Fitting an antibody to a bacterial DUF1801 protein

A tyrosine in a loop of the target, a bacterial DUF1801 domain-containing protein, sits where the heavy and light chains of an antibody Fv meet. Nearby lie a hydrophobic patch and several lysines. Every structure and effect described here comes from a computed assessment of the interface, not from measurement.

Target sequence: MVSVDEYLAGTSAPNREALERIRRVIKQSLPDAIEQMSYGIPGFKYQGKYLCGYAAFKNHLSFFPASNAIAELHDELAGYKLSKGTIQFTLDNQIPEPLLVKLLAVRRSEIESKK

Starting antibody: VH: QVQLPESGPRLVKPSETLSLTCSVSGESIDTFGLIWTWIRQHPGKGLEWIGNILVLGIKHYSPSLKTRLTISIDTSKNQFYLRLNSATAADTAVYYCARMRFDDDDDDDDDNAEVVWGQGTTVTVSS VL: DIVMTQSPLSLPVTPGEPASISCRSSQSVLGSDGINRLDWYLQKPGQSPQLLIYLASKRASGVPDRFSGSGSGTYFTLKISRVEAEDVGVYYCMQHYDTPFTFGQGTKVEIK

Here is the predicted structure of the unmutated complex.
Amino acid sequence: MVSVDEYLAGTSAPNREALERIRRVIKQSLPDAIEQMSYGIPGFKYQGKYLCGYAAFKNHLSFFPASNAIAELHDELAGYKLSKGTIQFTLDNQIPEPLLVKLLAVRRSEIESKK
Amino acid sequence: QVQLPESGPRLVKPSETLSLTCSVSGESIDTFGLIWTWIRQHPGKGLEWIGNILVLGIKHYSPSLKTRLTISIDTSKNQFYLRLNSATAADTAVYYCARMRFDDDDDDDDDNAEVVWGQGTTVTVSS
Amino acid sequence: DIVMTQSPLSLPVTPGEPASISCRSSQSVLGSDGINRLDWYLQKPGQSPQLLIYLASKRASGVPDRFSGSGSGTYFTLKISRVEAEDVGVYYCMQHYDTPFTFGQGTKVEIK
Repeated sequence: MVSVDEYLAGTSAPNREALERIRRVIKQSLPDAIEQMSYGIPGFKYQGKYLCGYAAFKNHLSFFPASNAIAELHDELAGYKLSKGTIQFTLDNQIPEPLLVKLLAVRRSEIESKK
Repeated sequence: QVQLPESGPRLVKPSETLSLTCSVSGESIDTFGLIWTWIRQHPGKGLEWIGNILVLGIKHYSPSLKTRLTISIDTSKNQFYLRLNSATAADTAVYYCARMRFDDDDDDDDDNAEVVWGQGTTVTVSS
Repeated sequence: DIVMTQSPLSLPVTPGEPASISCRSSQSVLGSDGINRLDWYLQKPGQSPQLLIYLASKRASGVPDRFSGSGSGTYFTLKISRVEAEDVGVYYCMQHYDTPFTFGQGTKVEIK
């Protein structure tokens, strides 16, 4: 089984730095979230539920928040290529920390309200 | 209703490429969270996972097949593909495509695990 | 690779009687989140496989309550409380904890 650290070590240095930034933001925002690998993608669960994931690809990177978080913050995500549960970004146009925090907050509230 | 018919040549000569198409109907292949999977079953044997692709191009391959194997996806055609180079008689099997959604939460909400299988297509690798 | 070992490989049954199939993994399929990534499939004669049980113990949609799953970590059991003629076929466990995803060898259930 590949760990999150092993996955990140296998990425290029620029991509690794970008993903490590996202990893740190998540850890700082939700210290109780559990870090794990799921089907080759590093990510986090919060209170037993999917929180988010992130990964590097050949020509882009992606952040995988909950689909409702993308829908709710759609206007603030206008500069990114979006699909239902995916925000694609590049090293030249990364997701700013305040926007990452907002995305996480929407999913956190959703998880906590479901009990 | 989601359907996953497999298509491609039933007879492949040794050393040639085994190529199969899974045509997805009833849902969009670019839906996040779905795992587009190839599985095979040798004559009289059990099931063997070959590999999968997610819509964003994340791929996982069986290590025993990895050097010969390509799995790809075309969202405009709503299809995903299997290519297995340098075929041998040992590749003779029924090939299934499957759409997998694993529920990895511990609560019993409406998001149950779902798996849809194709009907299977027999590929024989023979002179 | 995580090896999945099923027992028995052949299970002749009399309708109305219980049946039990075990599945043992060479390493734990229990994630750090406390969830076992172990599913059970049934392949009826001449058909594609179908999902019966997911996450060790949850029944898939439309699966009768005579099917139940239990276990954790490295040892899992599928039980059929009262076998019916339609339950014949080959049963497979599968782990999706780590790639490659792997199936057990199969257990053929048939009427004796």

Antibody residues carry the prefix H: for heavy or L: for light, and target residues have none. Numbering runs sequentially along each chain. The tyrosine is Y39, and the patch includes I41, F57 and F64. Each design is made from, and compared with, the best one so far, called the parent.

What does H:D107N do? This aspartate in the acidic CDR-H3 loop forms a salt bridge with K49, and asparagine has nearly the same shape without the charge.

Result: The design comes out behind in the prediction and is dropped. The antibody can no longer be placed reliably on the target, so its new contacts are unknown. Lost attraction to the lysine is a plausible cause.

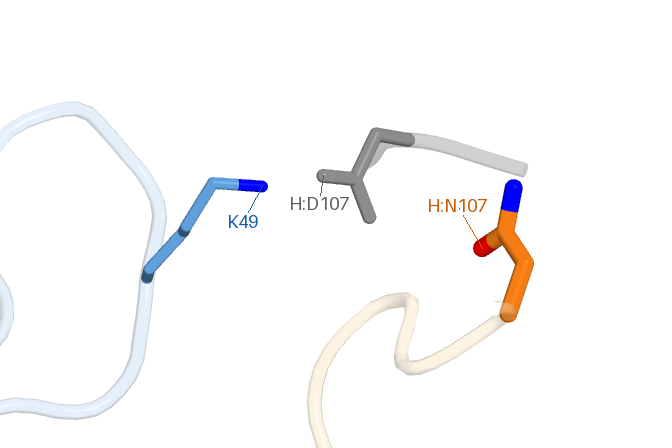
H:D107N is overlaid on the parent's pose near K49, with the old side chain gray, the new one orange and the target blue. Each close-up shows one of several predicted models, with close polar atoms joined by dashes; the text counts only contacts that most of the models share.

How do H:I35T and L:D33Q fare together? H:I35 in CDR-H1 rests against Y39, while L:D33 in CDR-L1 lies against K45 and forms a salt bridge with it.

Result: The prediction puts the pair behind the parent, which stays. No dependable pose emerges. Threonine offers the tyrosine less hydrophobic surface and glutamine removes a charge, so either mutation could be responsible.

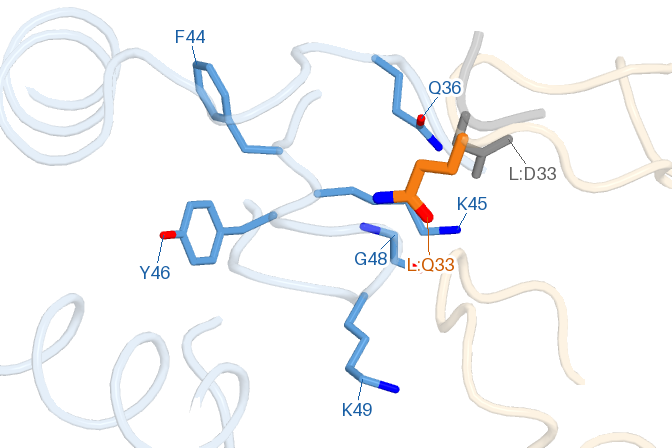
L:D33Q is overlaid on the parent's pose, with target residues including Q36, K45 and K49.

What happens with H:H60Y? This CDR-H2 histidine touches Y39 and hydrogen bonds to its backbone.

Result: Tyrosine comes out behind in the prediction and is not kept. The arrangement of the complex becomes uncertain. The longer side chain may be unable to sit where histidine does beside the target loop.

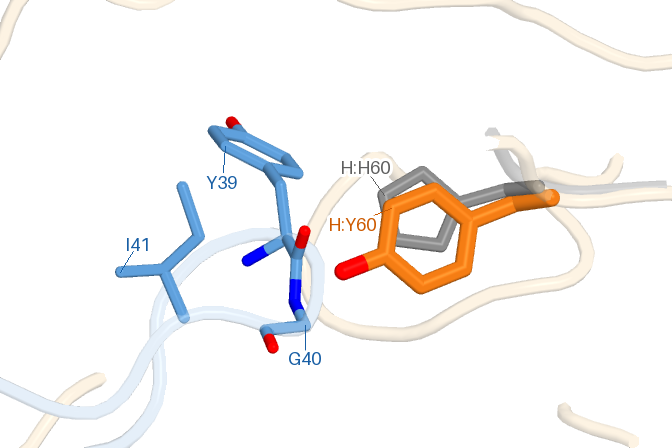
H:H60Y is overlaid on the parent's pose beside target Y39, G40 and I41.

What if H:F102Y is combined with L:D33E? The first adds a hydroxyl to a CDR-H3 ring that leans on Y39. The second lengthens the acid paired with K45.

Result: This design falls behind in the prediction, without a trustworthy pose, and the starting antibody remains the parent. Both mutations preserve the general chemistry, which suggests that exact geometry matters at one or both positions.

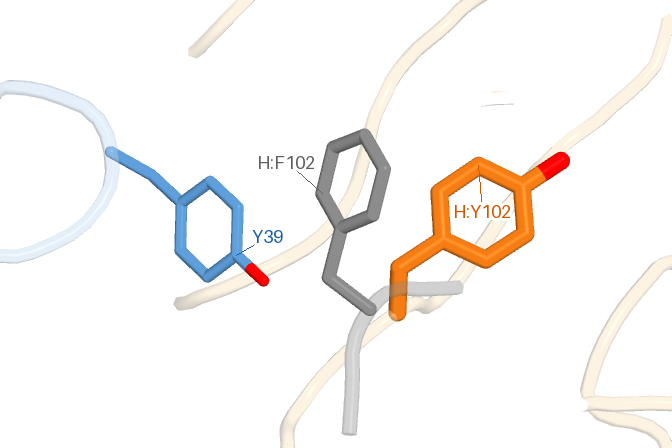
H:F102Y is shown with target Y39.

What comes of H:E114R with L:G31L? Neither the CDR-H3 glutamate nor the CDR-L1 glycine has a consistent contact with the target.

Result: The pair comes out far ahead in the prediction, and this design becomes the parent. L:L31 packs against M1 and Q36, while H:R114 still has no stable partner on the target. Elsewhere, L:S32 gains a hydrogen bond to Q36, H:T31 meets K84 and H:F32 reaches I41. Leucine plausibly fills space that glycine leaves empty. However, arginine might also reshape the very acidic CDR-H3, and the credit cannot be divided.

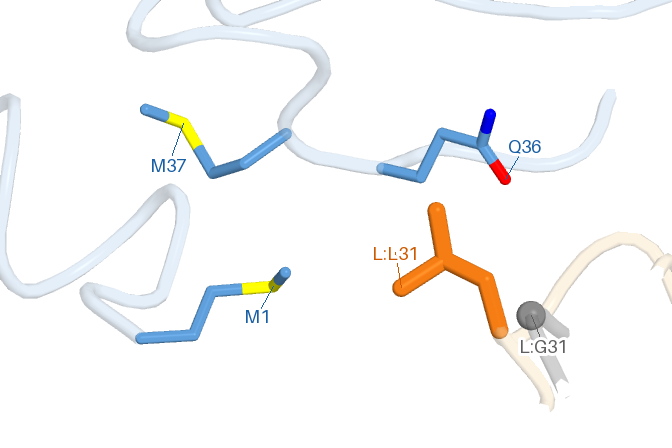
L:G31L is shown with target M1, Q36 and M37.

How does the antibody respond to H:D30L and L:D98Y? H:D30 in CDR-H1 only grazes S83 and K84. L:D98 in CDR-L3 lies against M1 and hydrogen bonds to its backbone.

Result: In the prediction this design lands far behind, with no reliable placement, and both mutations are discarded. L:D98 has more contact to lose, making the bulky tyrosine the likelier cause, though it is not tested alone.

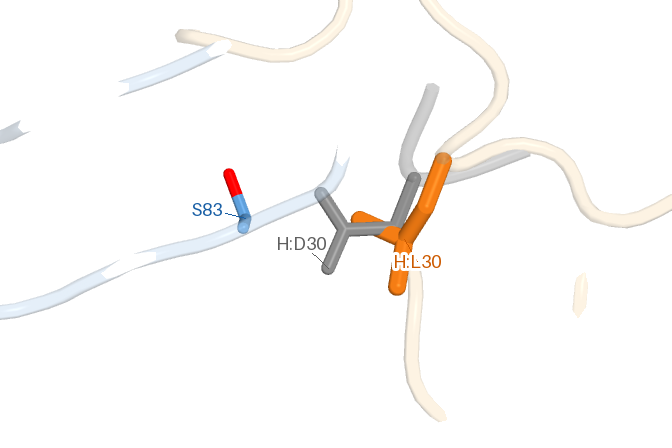
H:D30L is overlaid on the parent's pose near target S83.

What does H:D105L change? In the current parent, this CDR-H3 aspartate forms a salt bridge with the target's R107.

Result: The design comes out about level in the prediction, so the parent stays. Leucine settles against Y50. H:D104 gains contact with K45 and a hydrogen bond between its own backbone and that of Y50, and H:D106 forms a salt bridge with K114. Meanwhile, L:S32 loses its bond to Q36. The loop seems to find other partners, with gains and losses roughly cancelling.

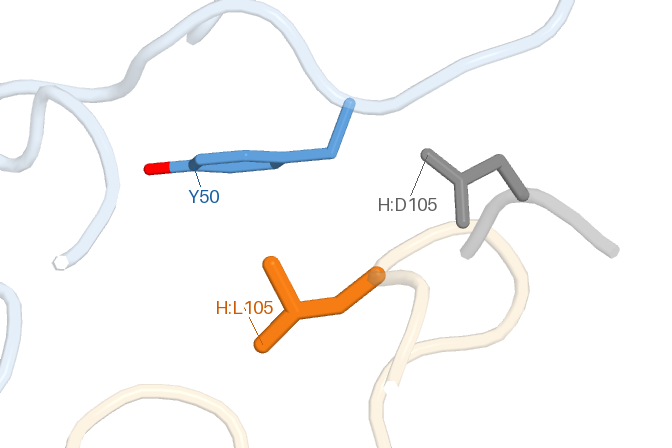
H:D105L is shown near target Y50, with the parent overlaid on the new pose.

What about L:S32D? The serine, in CDR-L1, hydrogen bonds to Q36.

Result: The prediction leaves the two designs roughly even, and serine is retained. Aspartate only brushes I34 and Q36, and L:L31 loses its contact with Q36. Those particular interactions with the glutamine therefore appear dispensable.

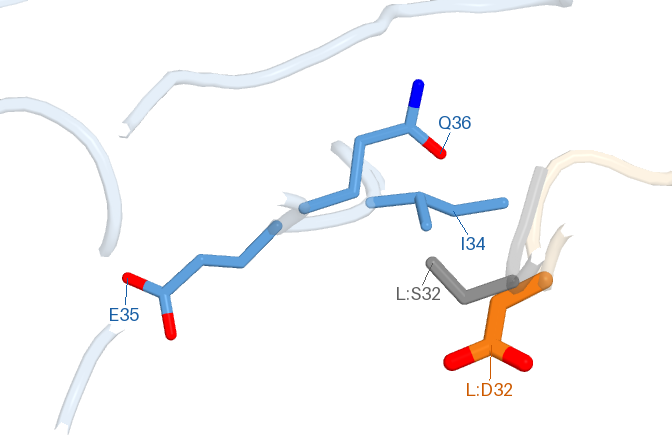
L:S32D is shown beside target I34, E35 and Q36.

How does L:H96N fare? This CDR-L3 histidine hydrogen bonds to Y39, and asparagine is also polar but smaller.

Result: Asparagine comes out far behind in the prediction and is rejected. It hardly reaches Y39, and the hydrogen bond disappears. H:L56 trades F57 for T86, H:H60 bonds to the Y39 backbone and H:F102 meets Y50, but these shifts do not compensate. The new side chain is probably too short to hold the tyrosine.

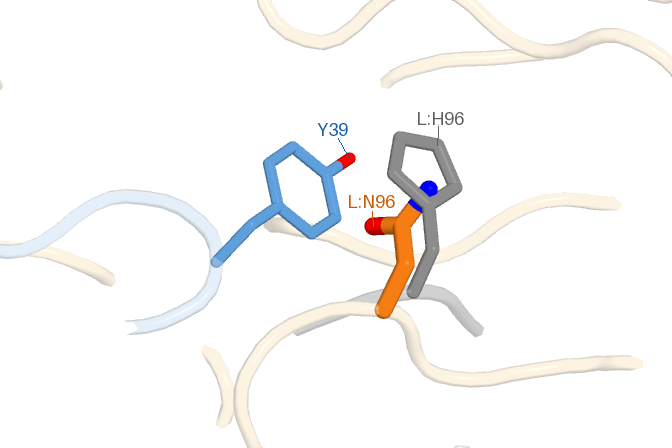
L:H96N is shown with target Y39.

What happens when L:H96Q is paired with H:D107S? The histidine bonds to Y39, and in this parent H:D107 forms a salt bridge with K114.

Result: The combination comes out behind in the prediction, leaving the parent in place. Glutamine keeps the bond to Y39, consistent with its greater reach than asparagine. H:S107 has no lasting target contact, and L:D98 loses its bond to the M1 backbone. The cost could come from the missing charge, the missing histidine ring or both.

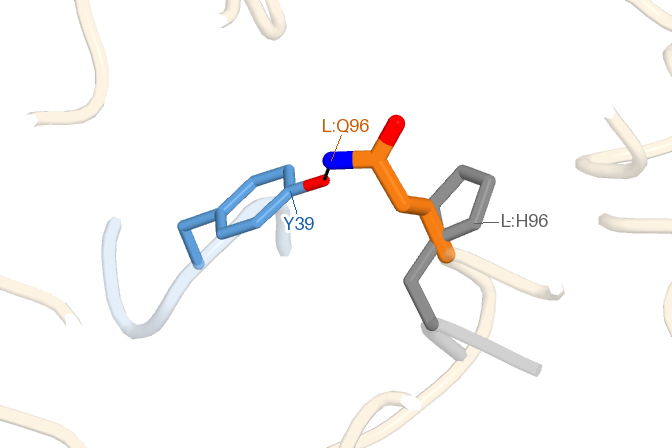
L:H96Q is shown with target Y39.

What does proline do in H:L56P? The leucine, in CDR-H2, sits against F57 and F64 of the hydrophobic patch.

Result: Proline comes out ahead in the prediction and is carried forward. It touches the same rings, so the contacts do not explain the gain. Its restricted backbone may favor a loop shape that suits the patch.

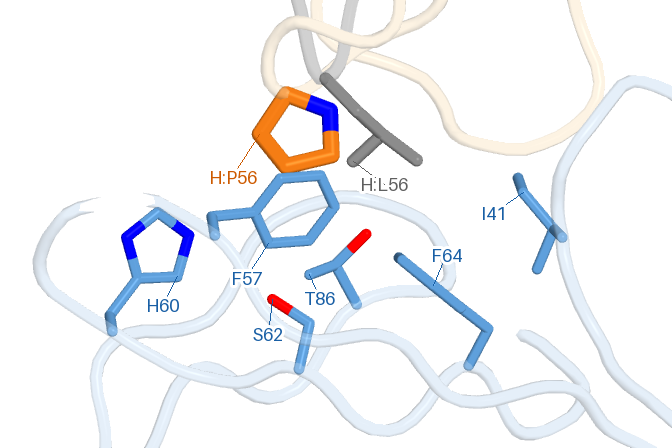
H:L56P is shown among target residues including I41, F57, F64 and T86.

What follows from H:D30V? This CDR-H1 aspartate still only skims S83 and K84.

Result: The prediction shows little change, and the mutation is not adopted. Valine makes the same glancing contacts, while H:H60 gains packing against Y39. This edge position seems tolerant, which adds to the suspicion that L:D98Y hurts the earlier pair, although both the substitution and the parent differ here.

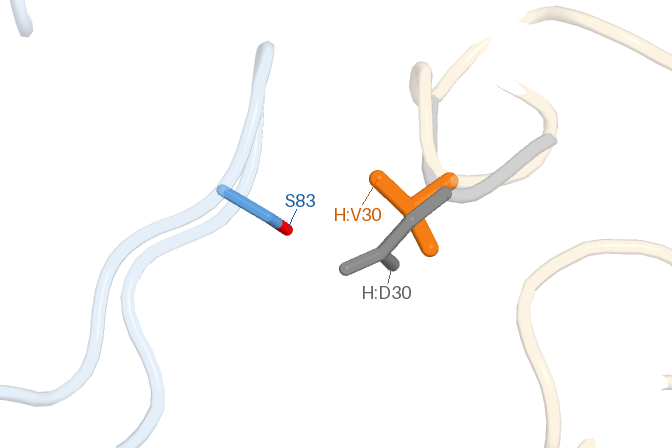
H:D30V is shown near target S83.

How does H:F32I compare with the parent? This CDR-H1 phenylalanine nestles among I41, Y50, F64 and G85, and its backbone hydrogen bonds to that of K84.

Result: The design finishes far behind in the prediction, so phenylalanine stays. Isoleucine keeps F64 and G85 but loses I41, Y50 and the backbone bond. H:T31 also parts from K84, H:F102 parts from I41, and the backbone of L:D33 loses its bond to Q36. Hydrophobicity alone seems insufficient: the broad, flat ring probably spans the patch and helps seat the surrounding loops.

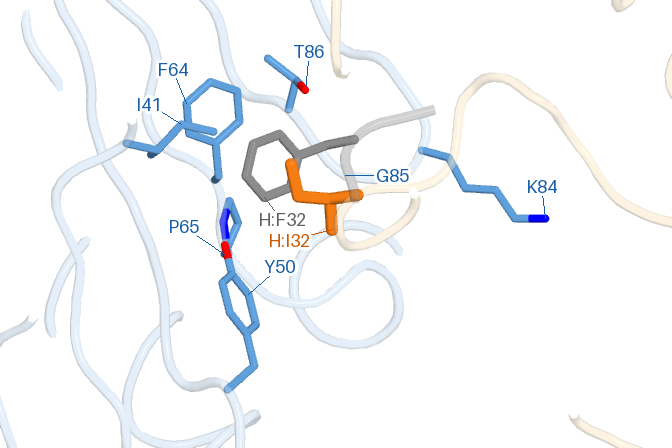
H:F32I is shown among target residues including I41, Y50, F64, K84 and G85.

What is the effect of H:M100L? This methionine, near the base of CDR-H3, makes no persistent contact with the target.

Result: Leucine comes out ahead in the prediction and joins the parent. It has no regular target contact either, although H:V55 now packs against F57. The benefit is probably indirect, perhaps through packing within the antibody that adjusts its loops.

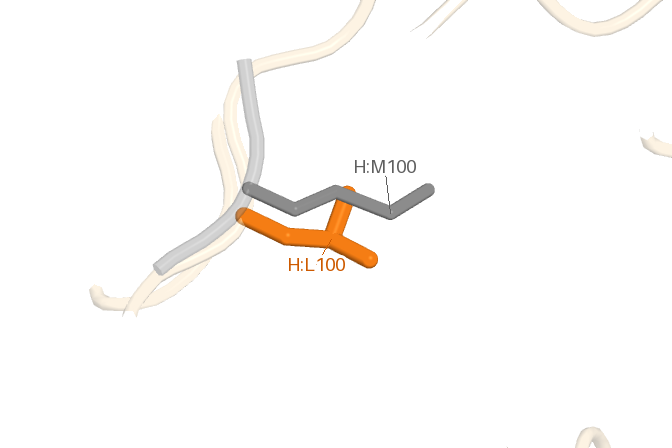
H:M100L is shown with no target residue close enough to draw.

The best design overall carries H:L56P, H:M100L, H:E114R and L:G31L. It comes out far ahead of the starting antibody in the prediction, with a confidently modelled interface.

Final antibody: VH: QVQLPESGPRLVKPSETLSLTCSVSGESIDTFGLIWTWIRQHPGKGLEWIGNILVPGIKHYSPSLKTRLTISIDTSKNQFYLRLNSATAADTAVYYCARLRFDDDDDDDDDNARVVWGQGTTVTVSS VL: DIVMTQSPLSLPVTPGEPASISCRSSQSVLLSDGINRLDWYLQKPGQSPQLLIYLASKRASGVPDRFSGSGSGTYFTLKISRVEAEDVGVYYCMQHYDTPFTFGQGTKVEIK

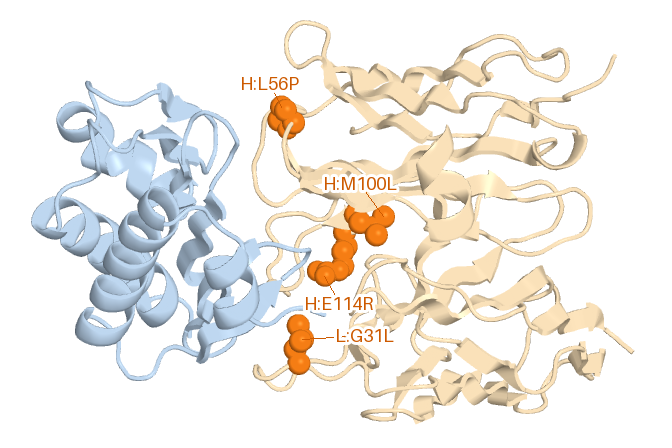
The whole final complex is shown with the target pale blue, the antibody pale orange and the side chains that differ from the start as orange spheres.

What does this target want from a binder? The predictions favor enclosing Y39 with hydrophobic side chains, here H:I35, H:F102 and L:F101, while the histidine L:H96 supplies a hydrogen bond. They also favor the aromatic ring of H:F32 across I41, Y50 and F64, with the aliphatic H:V55 and H:I58 against F57. Proline at H:56 and leucine at H:100 help, possibly by shaping the loops.

Around that core, the favored design sets acids against lysines, L:D33 with K45 and H:D105 with K49. It holds M1 with L:Y97, L:D98 and L:L31, the last of which is only tested together with H:R114. Positions H:30, H:105 and L:32 tolerate the single mutations tried.

The predictions argue against shortening L:H96, replacing the ring of H:F32 with a branched side chain, and, at least in the starting antibody, neutralizing H:D107 or enlarging H:H60. Changes to H:I35, H:F102, L:D33 and L:D98 also deserve caution, though that evidence comes only from paired mutations.